# Side-chain swaps in a minibinder for a SAF domain-containing protein

The target is a SAF domain-containing protein from Lachnospiraceae.

Target sequence: MVLADDITKTDEVMDKYLNGYQVTSFAAESFPGGVNGSLRKGDIVNVYALDPATEVLTLMAENVYVADVYDNAGNKVSTPEEIATSFTIYVTDEEVEQINLAVVYGGVQMYLIVE

Starting binder: SPPPLEAEIVRVNASSLEVKDLAADLVRAVMRLIRESGQSEAVSFNVEMDGDDLIVHLTLYSDSPAARATFREARRLVREFVRRARAVNAQ

Computed backbone of the complex, before any changes:
Amino acid sequence: MVLADDITKTDEVMDKYLNGYQVTSFAAESFPGGVNGSLRKGDIVNVYALDPATEVLTLMAENVYVADVYDNAGNKVSTPEEIATSFTIYVTDEEVEQINLAVVYGGVQMYLIVE
Amino acid sequence: SPPPLEAEIVRVNASSLEVKDLAADLVRAVMRLIRESGQSEAVSFNVEMDGDDLIVHLTLYSDSPAARATFREARRLVREFVRRARAVNAQ
Repeated sequence: MVLADDITKTDEVMDKYLNGYQVTSFAAESFPGGVNGSLRKGDIVNVYALDPATEVLTLMAENVYVADVYDNAGNKVSTPEEIATSFTIYVTDEEVEQINLAVVYGGVQMYLIVE
Repeated sequence: SPPPLEAEIVRVNASSLEVKDLAADLVRAVMRLIRESGQSEAVSFNVEMDGDDLIVHLTLYSDSPAARATFREARRLVREFVRRARAVNAQ
């Protein structure tokens, strides 16, 4: 049972994914224009697959909540000075399956882009 | 979110279409298992590519008997995939 004691705008986005997965270990990869390590818990991102041959981005998941962020040693990142390199995100089962199939066949990398 | 309790991480070469087809079958089977068991929040499954290598991550976040049963069955599917993929790669 989800406790309803602290509904916020971020929590409203998360209601969409109450029965979804947490997906860990998306590396913070460069995407066109670069990626910085400034993503933090609470950010809302879209997940894109980049085809490296065509440079086409395909939207895989929209309005994804970043639940936790980690550095390259696996420690949780909590300060602005630290660099986030992996993420726990909330996505639906369908989004996870679509992402996994794109990785298998496309050899693509996933990018998290802040809206 | 809570830290992971257990993880299975495996790596196989997936440059051939036959191995990619096996991997897609694995993806569909594990995602179906997790969905039908109701353990979407307790068992995570994802894949990534590192060059020609496919890396499979299976992670357990809950110690409930149902979550553990789902994790064990998913792990069995992952290990069977690895065995099959390596056999294809050895041809």

Every structure and binding outcome described here is a computational prediction, not a measurement.

## V47I

The first candidate is V47I, and its predicted binding is on par with the starting design's. On the binder's second strand, V47 touches the target's N100 and V103. Isoleucine leans toward V104 instead but keeps the backbone hydrogen bond to N100, apparently trading one small contact patch for another. The starting design remains the incumbent.

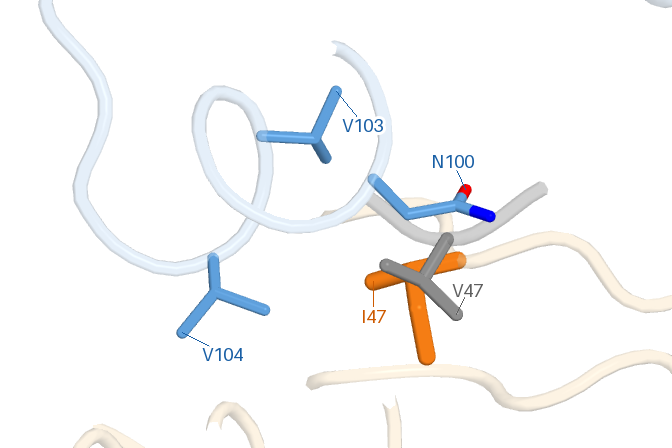
V47I beside target N100, V103 and V104, with the old side chain gray, the new one orange and target residues blue. Here and below, any dashes link polar atoms that lie close in one sampled model; a bond that most other predictions lack is treated as absent in the text.

## P2N

P2N moves predicted binding neither up nor down. The proline, in the binder's N-terminal loop, has no steady partner, and asparagine only grazes the target's Y70. The swap is left behind.

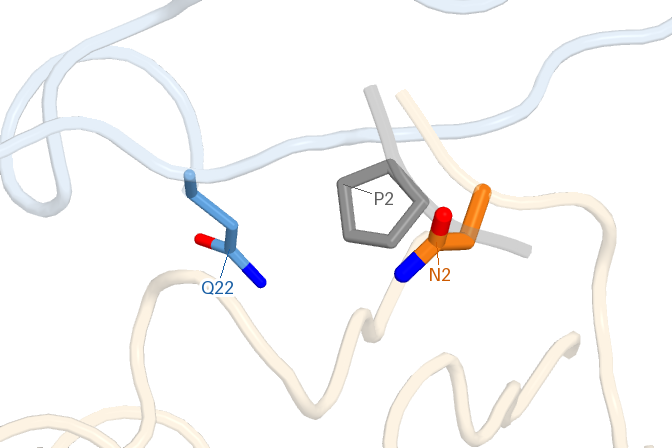
P2N, drawn with target Q22.

## I34L and E41F

With I34L and E41F, predicted affinity holds steady. On the binder's first helix, position 34 gains a faint contact with target Q22. In the following loop, E41 only skims target G20, whereas phenylalanine rests against target Y17, and binder S40 now meets Q22. These additions bring no clear benefit, and neither swap is kept.

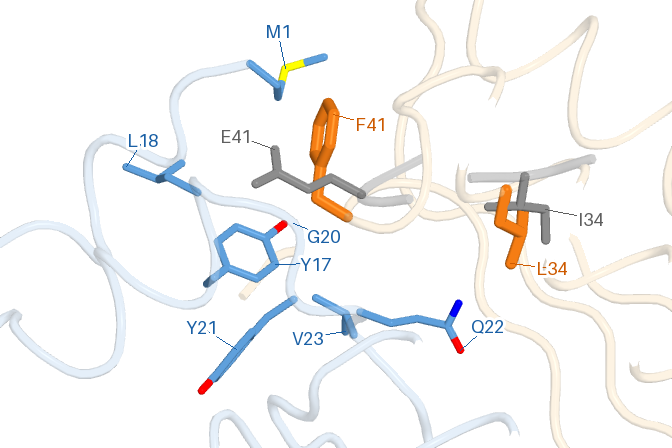
E41F and I34L near target Y17, G20 and Q22.

## S44R

The S44R candidate is predicted to bind more strongly than the incumbent. Serine, on the second strand, only brushes target Q22, V23 and T24, while the longer arginine lies against Q22.

The pose also shifts. Binder R28 gains a hydrogen bond to target Y105, binder K20 and D21 lose their contacts with that tyrosine, and binder S1 lets go of target D68. The gain may therefore owe more to the new pose than to any one contact. This candidate becomes the incumbent.

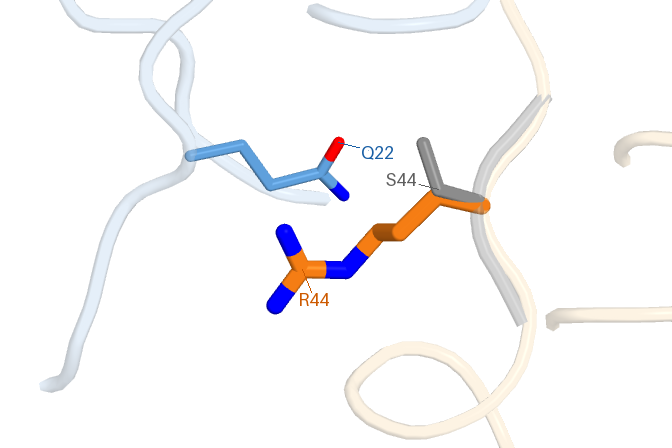
S44R beside target Q22, with the old binder laid onto the new pose.

## E48Q, M49R, L54I and L60P

Together, E48Q, M49R, L54I and L60P push predicted binding upward. On the second strand, the old residues at 48 and 49 only skim target V103. Now Q48 hydrogen-bonds to target S25, while R49 hydrogen-bonds to the backbone of V103 and V104 and rests against G106. A helix's end leaves carbonyls exposed, which plausibly suits arginine's positive charge and hydrogen-bond donors.

On the third strand, position 54 moves its light touch from V104 to V103, and position 60 has no steady contact either way. Binder K20 returns to target Y105 and N46 bonds to target T24, though the K20 bond to V104 and the R28 bond to Y105 disappear. This comparison cannot divide the credit, and all four swaps carry forward.

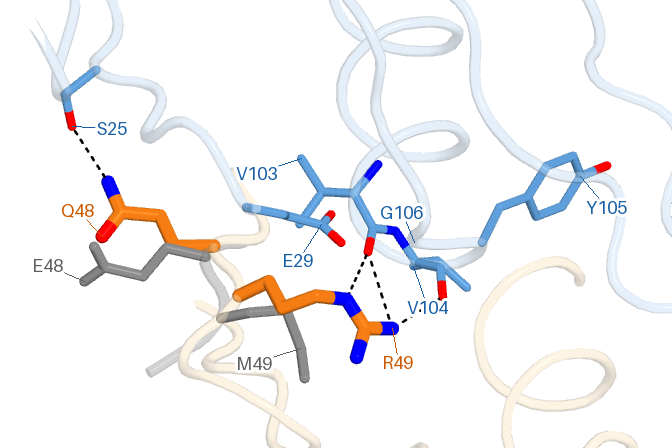
M49R and E48Q with target S25, E29 and V103 through G106.

## V19E and D21E

With V19E and D21E, predicted affinity improves. Both sit on the first helix. Position 19 has no steady target contact before or after, and position 21 goes from none to grazing target A53. The contacts explain little, although glutamate generally favors a helix more than valine or aspartate does. Both swaps join the incumbent.

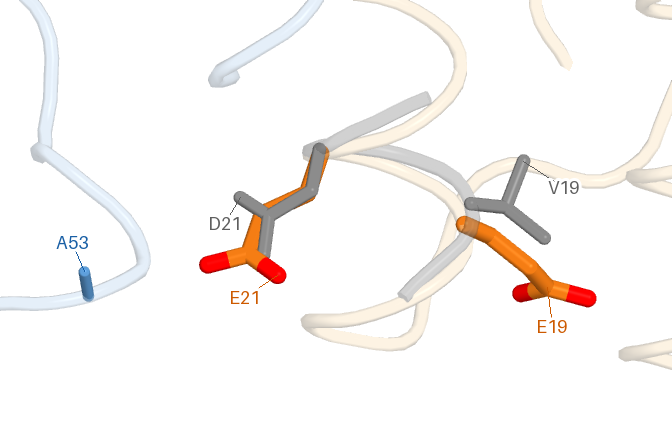
D21E and V19E, with target A53.

## L17V

The L17V candidate is predicted to bind about as well as the incumbent. On the first helix, leucine covers target P52 and A53, while the shorter valine reaches only P52. Binder R49 loses target G106 and R28 gains a hydrogen bond to target Y105, changes that may offset each other. Leucine stays.

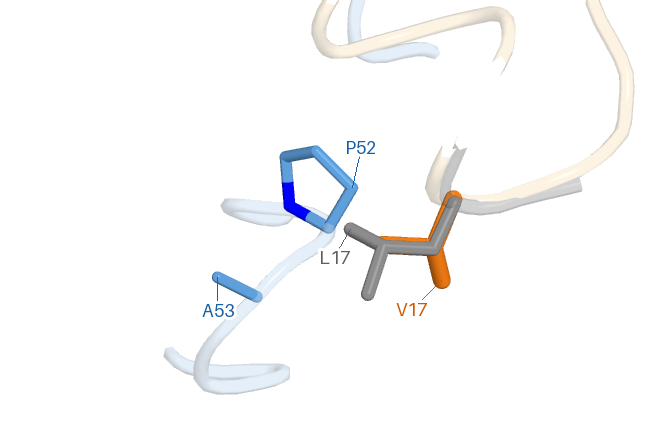
L17V beside target P52 and A53.

## L77R

L77R leaves predicted binding level. Neither side chain, on the binder's second helix, makes steady contact with the target, so the new charge probably has nothing to act on. The incumbent is unchanged.

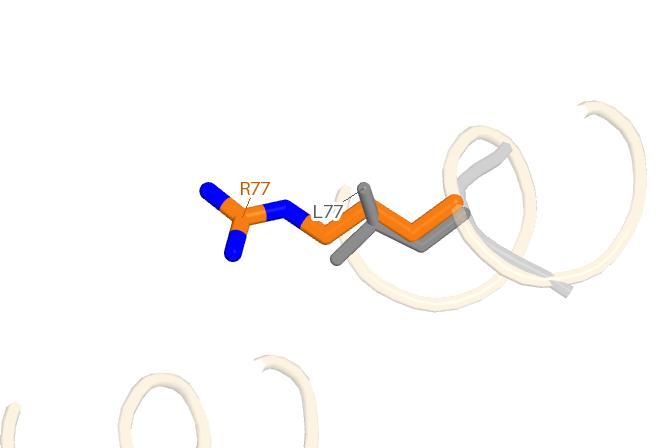
L77R, with no target residue close enough to draw.

## A24F and S40R

With A24F and S40R, predicted affinity declines. Alanine on the first helix lightly touches target L101, V104 and Y105, and phenylalanine presses against L101 and Y105. In the loop, serine's faint contacts with target Q22 and D93 give way to an arginine salt bridge with D93.

Meanwhile, binder K20 loses Y105 and R28 loses L101. The ring may be displacing its neighbors, though the two swaps cannot be separated here. Both are dropped.

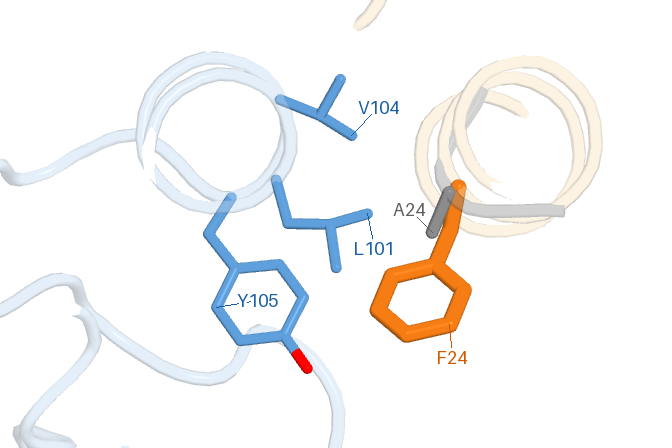
A24F against target L101, V104 and Y105.

## M31K

For M31K, the modelled binding is on par with the incumbent's. Methionine on the first helix lies against target V96 and E97. Lysine keeps E97, gives up V96, and forms a salt bridge and a hydrogen bond with target D93, the latter to its backbone. Binder V27 gains contact with E97, but R35 loses its salt bridge there. One ion pair seems simply to replace another, and M31 stays.

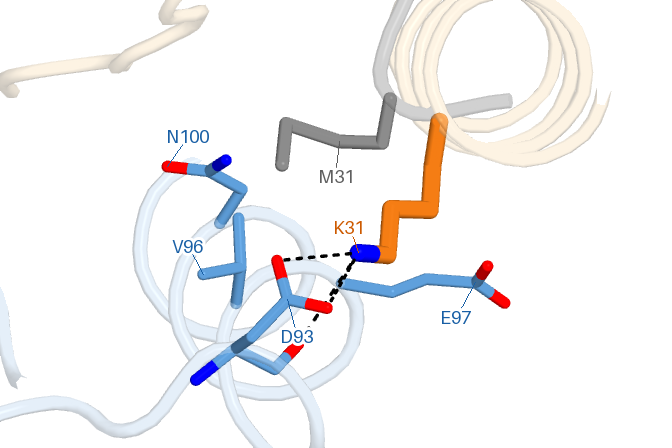
M31K among target D93, V96, E97 and N100.

## V27Q, R44K, F45P and I54V

The combination of V27Q, R44K, F45P and I54V sends predicted binding downward. On the first helix, Q27 keeps valine's contacts with target N100 and L101 and adds a hydrogen bond to N100. On the strands, K44 has a looser hold on target Q22, P45 retains the backbone bond to N100, and V54 still grazes target V103 and V104. Binder R28 loses L101.

A polar group in a hydrophobic spot could be costly, as could proline in a strand, but neither is isolated. None of the swaps is kept.

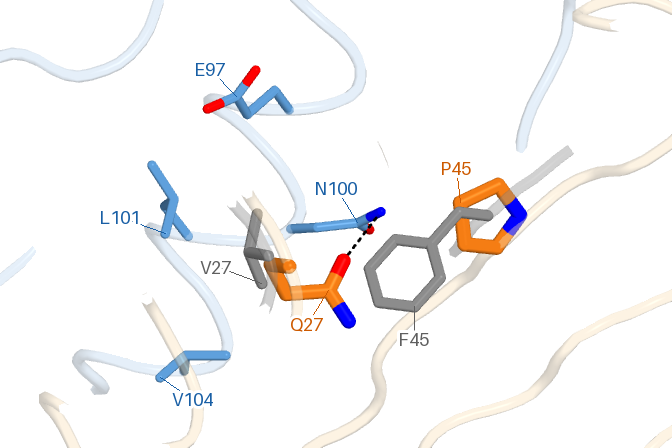
V27Q and F45P near target E97, N100, L101 and V104.

## E21D

With E21D, predicted affinity declines. On the first helix, glutamate only brushes target A53, whereas aspartate hydrogen-bonds to target Y105, and binder A24 settles against that tyrosine too. However, binder L17 loses target P52 and A53, and K20 loses P52.

This reversal isolates one of the earlier pair of swaps. Glutamate seems to help by keeping this part of the helix seated against the target's loop, and it stays.

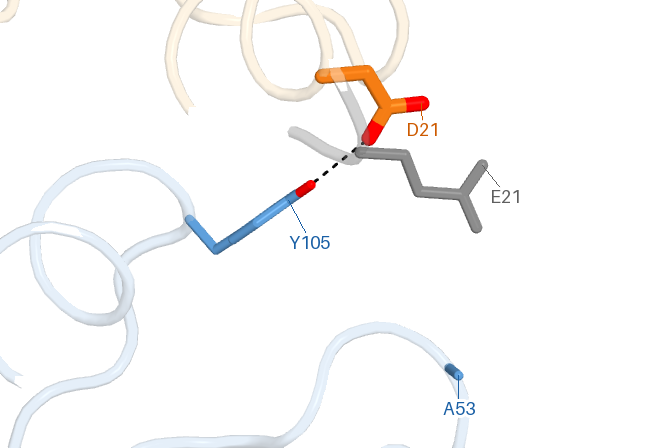
E21D with target A53 and Y105.

## E18R and R44A

The candidate carrying E18R and R44A is expected to bind much like the incumbent. Position 18, on the first helix, has no steady target contact with either charge. On the second strand, alanine gives up the contact with target Q22. Despite the earlier gain from S44R, that contact appears dispensable by this stage. Neither swap is adopted.

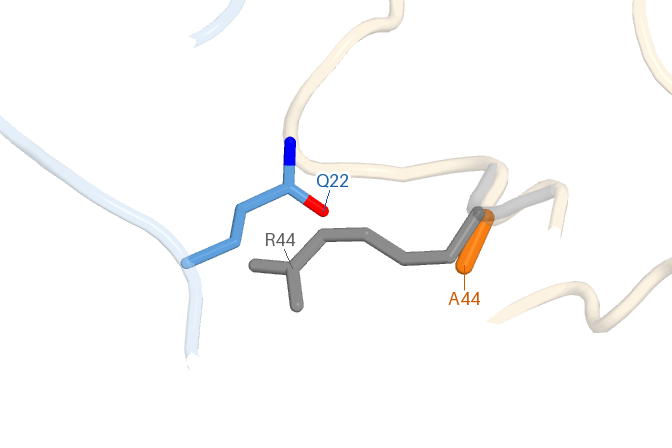
R44A beside target Q22.

## A24I and R44K

A24I with R44K produces no clear movement in predicted binding. Isoleucine firms up alanine's light contacts with target L101 and Y105, while lysine stays against target Q22 and adds a hydrogen bond. Binder R28 loses L101, as it does with F24, but K20 keeps Y105 this time. Moderate bulk at 24 seems tolerable without being useful, and the incumbent stands.

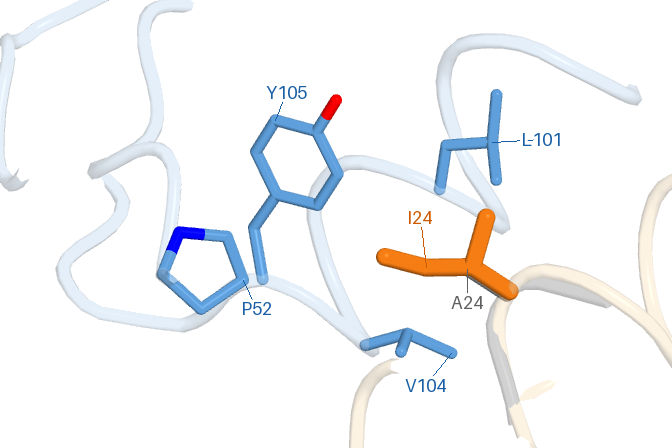
A24I with target P52, L101, V104 and Y105.

## V27A and I54Y

With V27A and I54Y, predicted affinity falls sharply. Valine sits against target N100 and L101, but alanine only skims L101 and V104. On the third strand, tyrosine replaces a light touch with firm contact to V104 and a hydrogen bond to its backbone.

Binder R28 gains a bond to target Y105, yet L17 loses target A53, K20 loses Y105, and V47 no longer nestles against N100. Hollowing out the center while adding bulk nearby may unseat the binder, though either swap could dominate. Both are discarded.

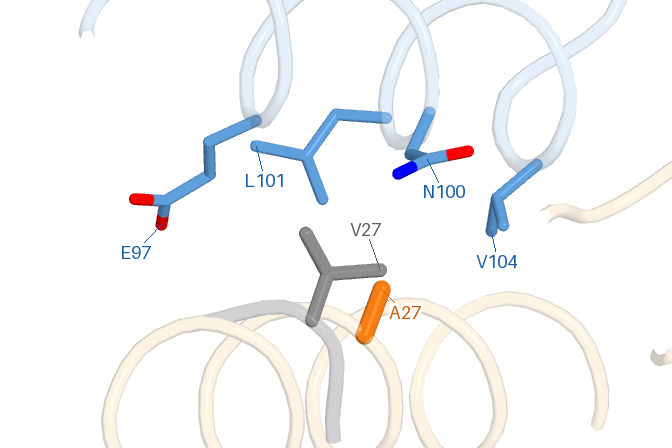
V27A facing target E97, N100, L101 and V104.

## L17Y, K20R, A24W and R49K

The L17Y, K20R, A24W and R49K candidate is predicted to bind more weakly than the incumbent. On the first helix, tyrosine loses leucine's contacts with target P52 and A53. Arginine at 20 only grazes target V104, giving up lysine's hold on P52 and Y105. Tryptophan spreads over P52, V104 and Y105 and bonds to the V104 backbone. On the second strand, K49 lacks arginine's hydrogen bonds to the target backbone.

Binder V27 gains V104 and R28 bonds to Y105, but the new contacts apparently cannot cover the losses. No single swap can be blamed, and none is kept.

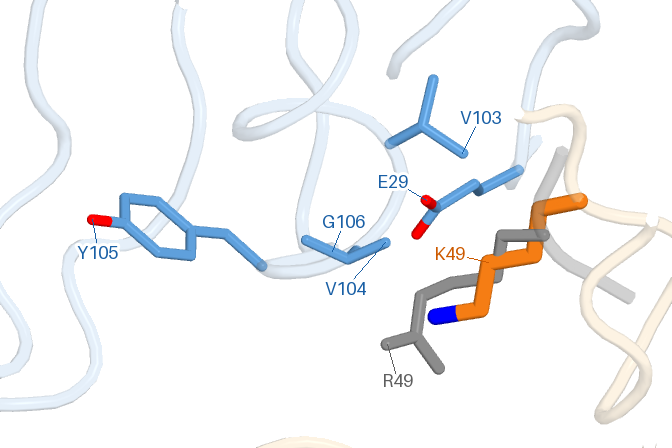
R49K near target E29 and V103 through G106.

## Q48K

Q48K leaves predicted binding where it is. In the incumbent, this second-strand glutamine only lightly touches target S25 and V103, while lysine hydrogen-bonds to target T24 and S25. Binder V27 gains target E97 and R28 loses L101. Exposed hydrogen bonds compete with water, which may explain their small value here. Q48 stays.

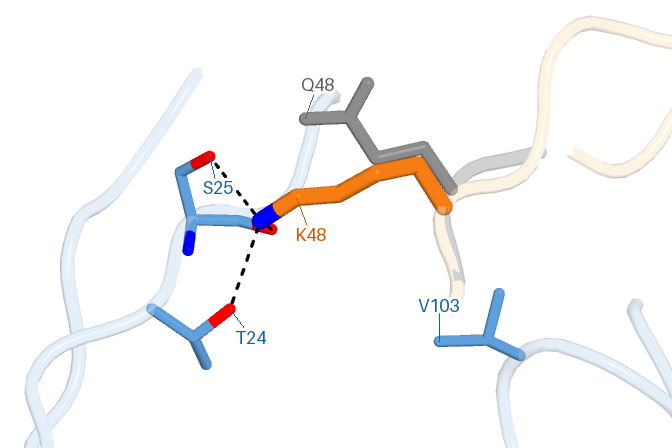
Q48K with target T24, S25 and V103.

## R49M

With R49M, predicted affinity declines. Methionine lies against target V103 but cannot make arginine's hydrogen bonds to the V103 and V104 backbone, and the G106 contact goes too. Binder L17 loses target A53 and K20 loses its packing with Y105, although R28 gains a bond to that tyrosine. This reversal isolates R49 and suggests that it anchors this end of the interface. Arginine stays.

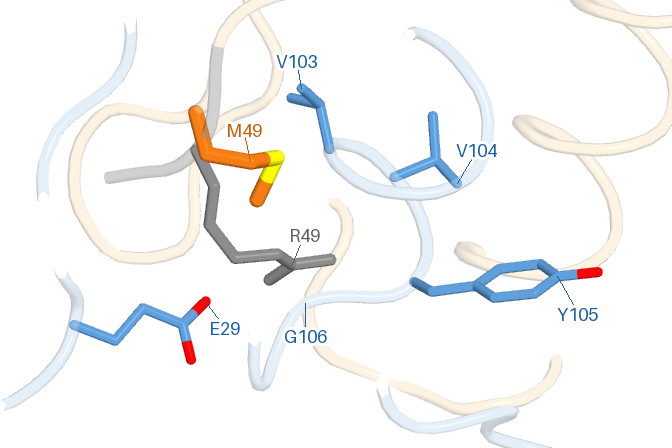
R49M near target E29 and V103 through G106.

## R44Q

The R44Q candidate is predicted to bind on par with the incumbent. Glutamine only brushes target Q22, where arginine makes firm contact. As with alanine and lysine, this strand position seems forgiving in the current design. The swap is not adopted.

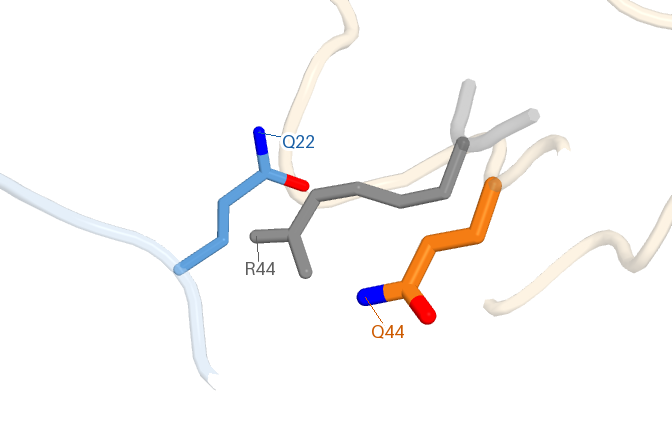
R44Q beside target Q22.

## The resulting design

The best design carries V19E, D21E, S44R, E48Q, M49R, L54I and L60P. It is predicted to bind far better than the starting design, with a confidently modelled interface.

Final binder: SPPPLEAEIVRVNASSLEEKELAADLVRAVMRLIRESGQSEAVRFNVQRDGDDIIVHLTPYSDSPAARATFREARRLVREFVRRARAVNAQ

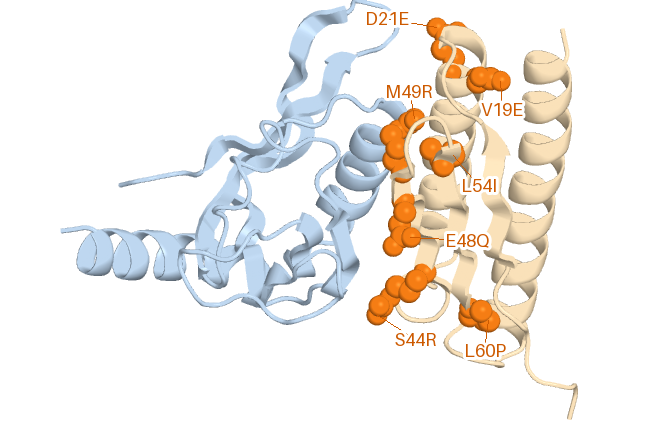
The final complex, with the target pale blue, the binder pale orange and side chains that differ from the start as orange spheres.

## What this target wants

The predictions favor a binder that grips the target's helix from V96 to Y105 with both a helix and a strand. Compact hydrophobic side chains suit the center, where binder A23 meets target V104, V27 meets N100 and L101, and V47 meets N100 and V103. The backbones of binder F45 and V47 hydrogen-bond to N100.

At one end, binder M31 covers target V96 and E97, and R35 pairs with E97. At the other, the models favor arginine at 49 for the target's exposed backbone, with L17 and K20 against the P52 loop and K20 also holding Y105. Glutamate is preferred over aspartate at 21, apparently because it preserves those loop contacts. Binder positions 44 and 48 accept some variety.

The predictions argue against methionine at 49. Aromatics at 24 or 54, replacements for V27 and proline at 45 also look risky, though each appears only alongside other swaps. Extra hydrogen bonds and salt bridges earn little in these models when they come at the expense of existing contacts.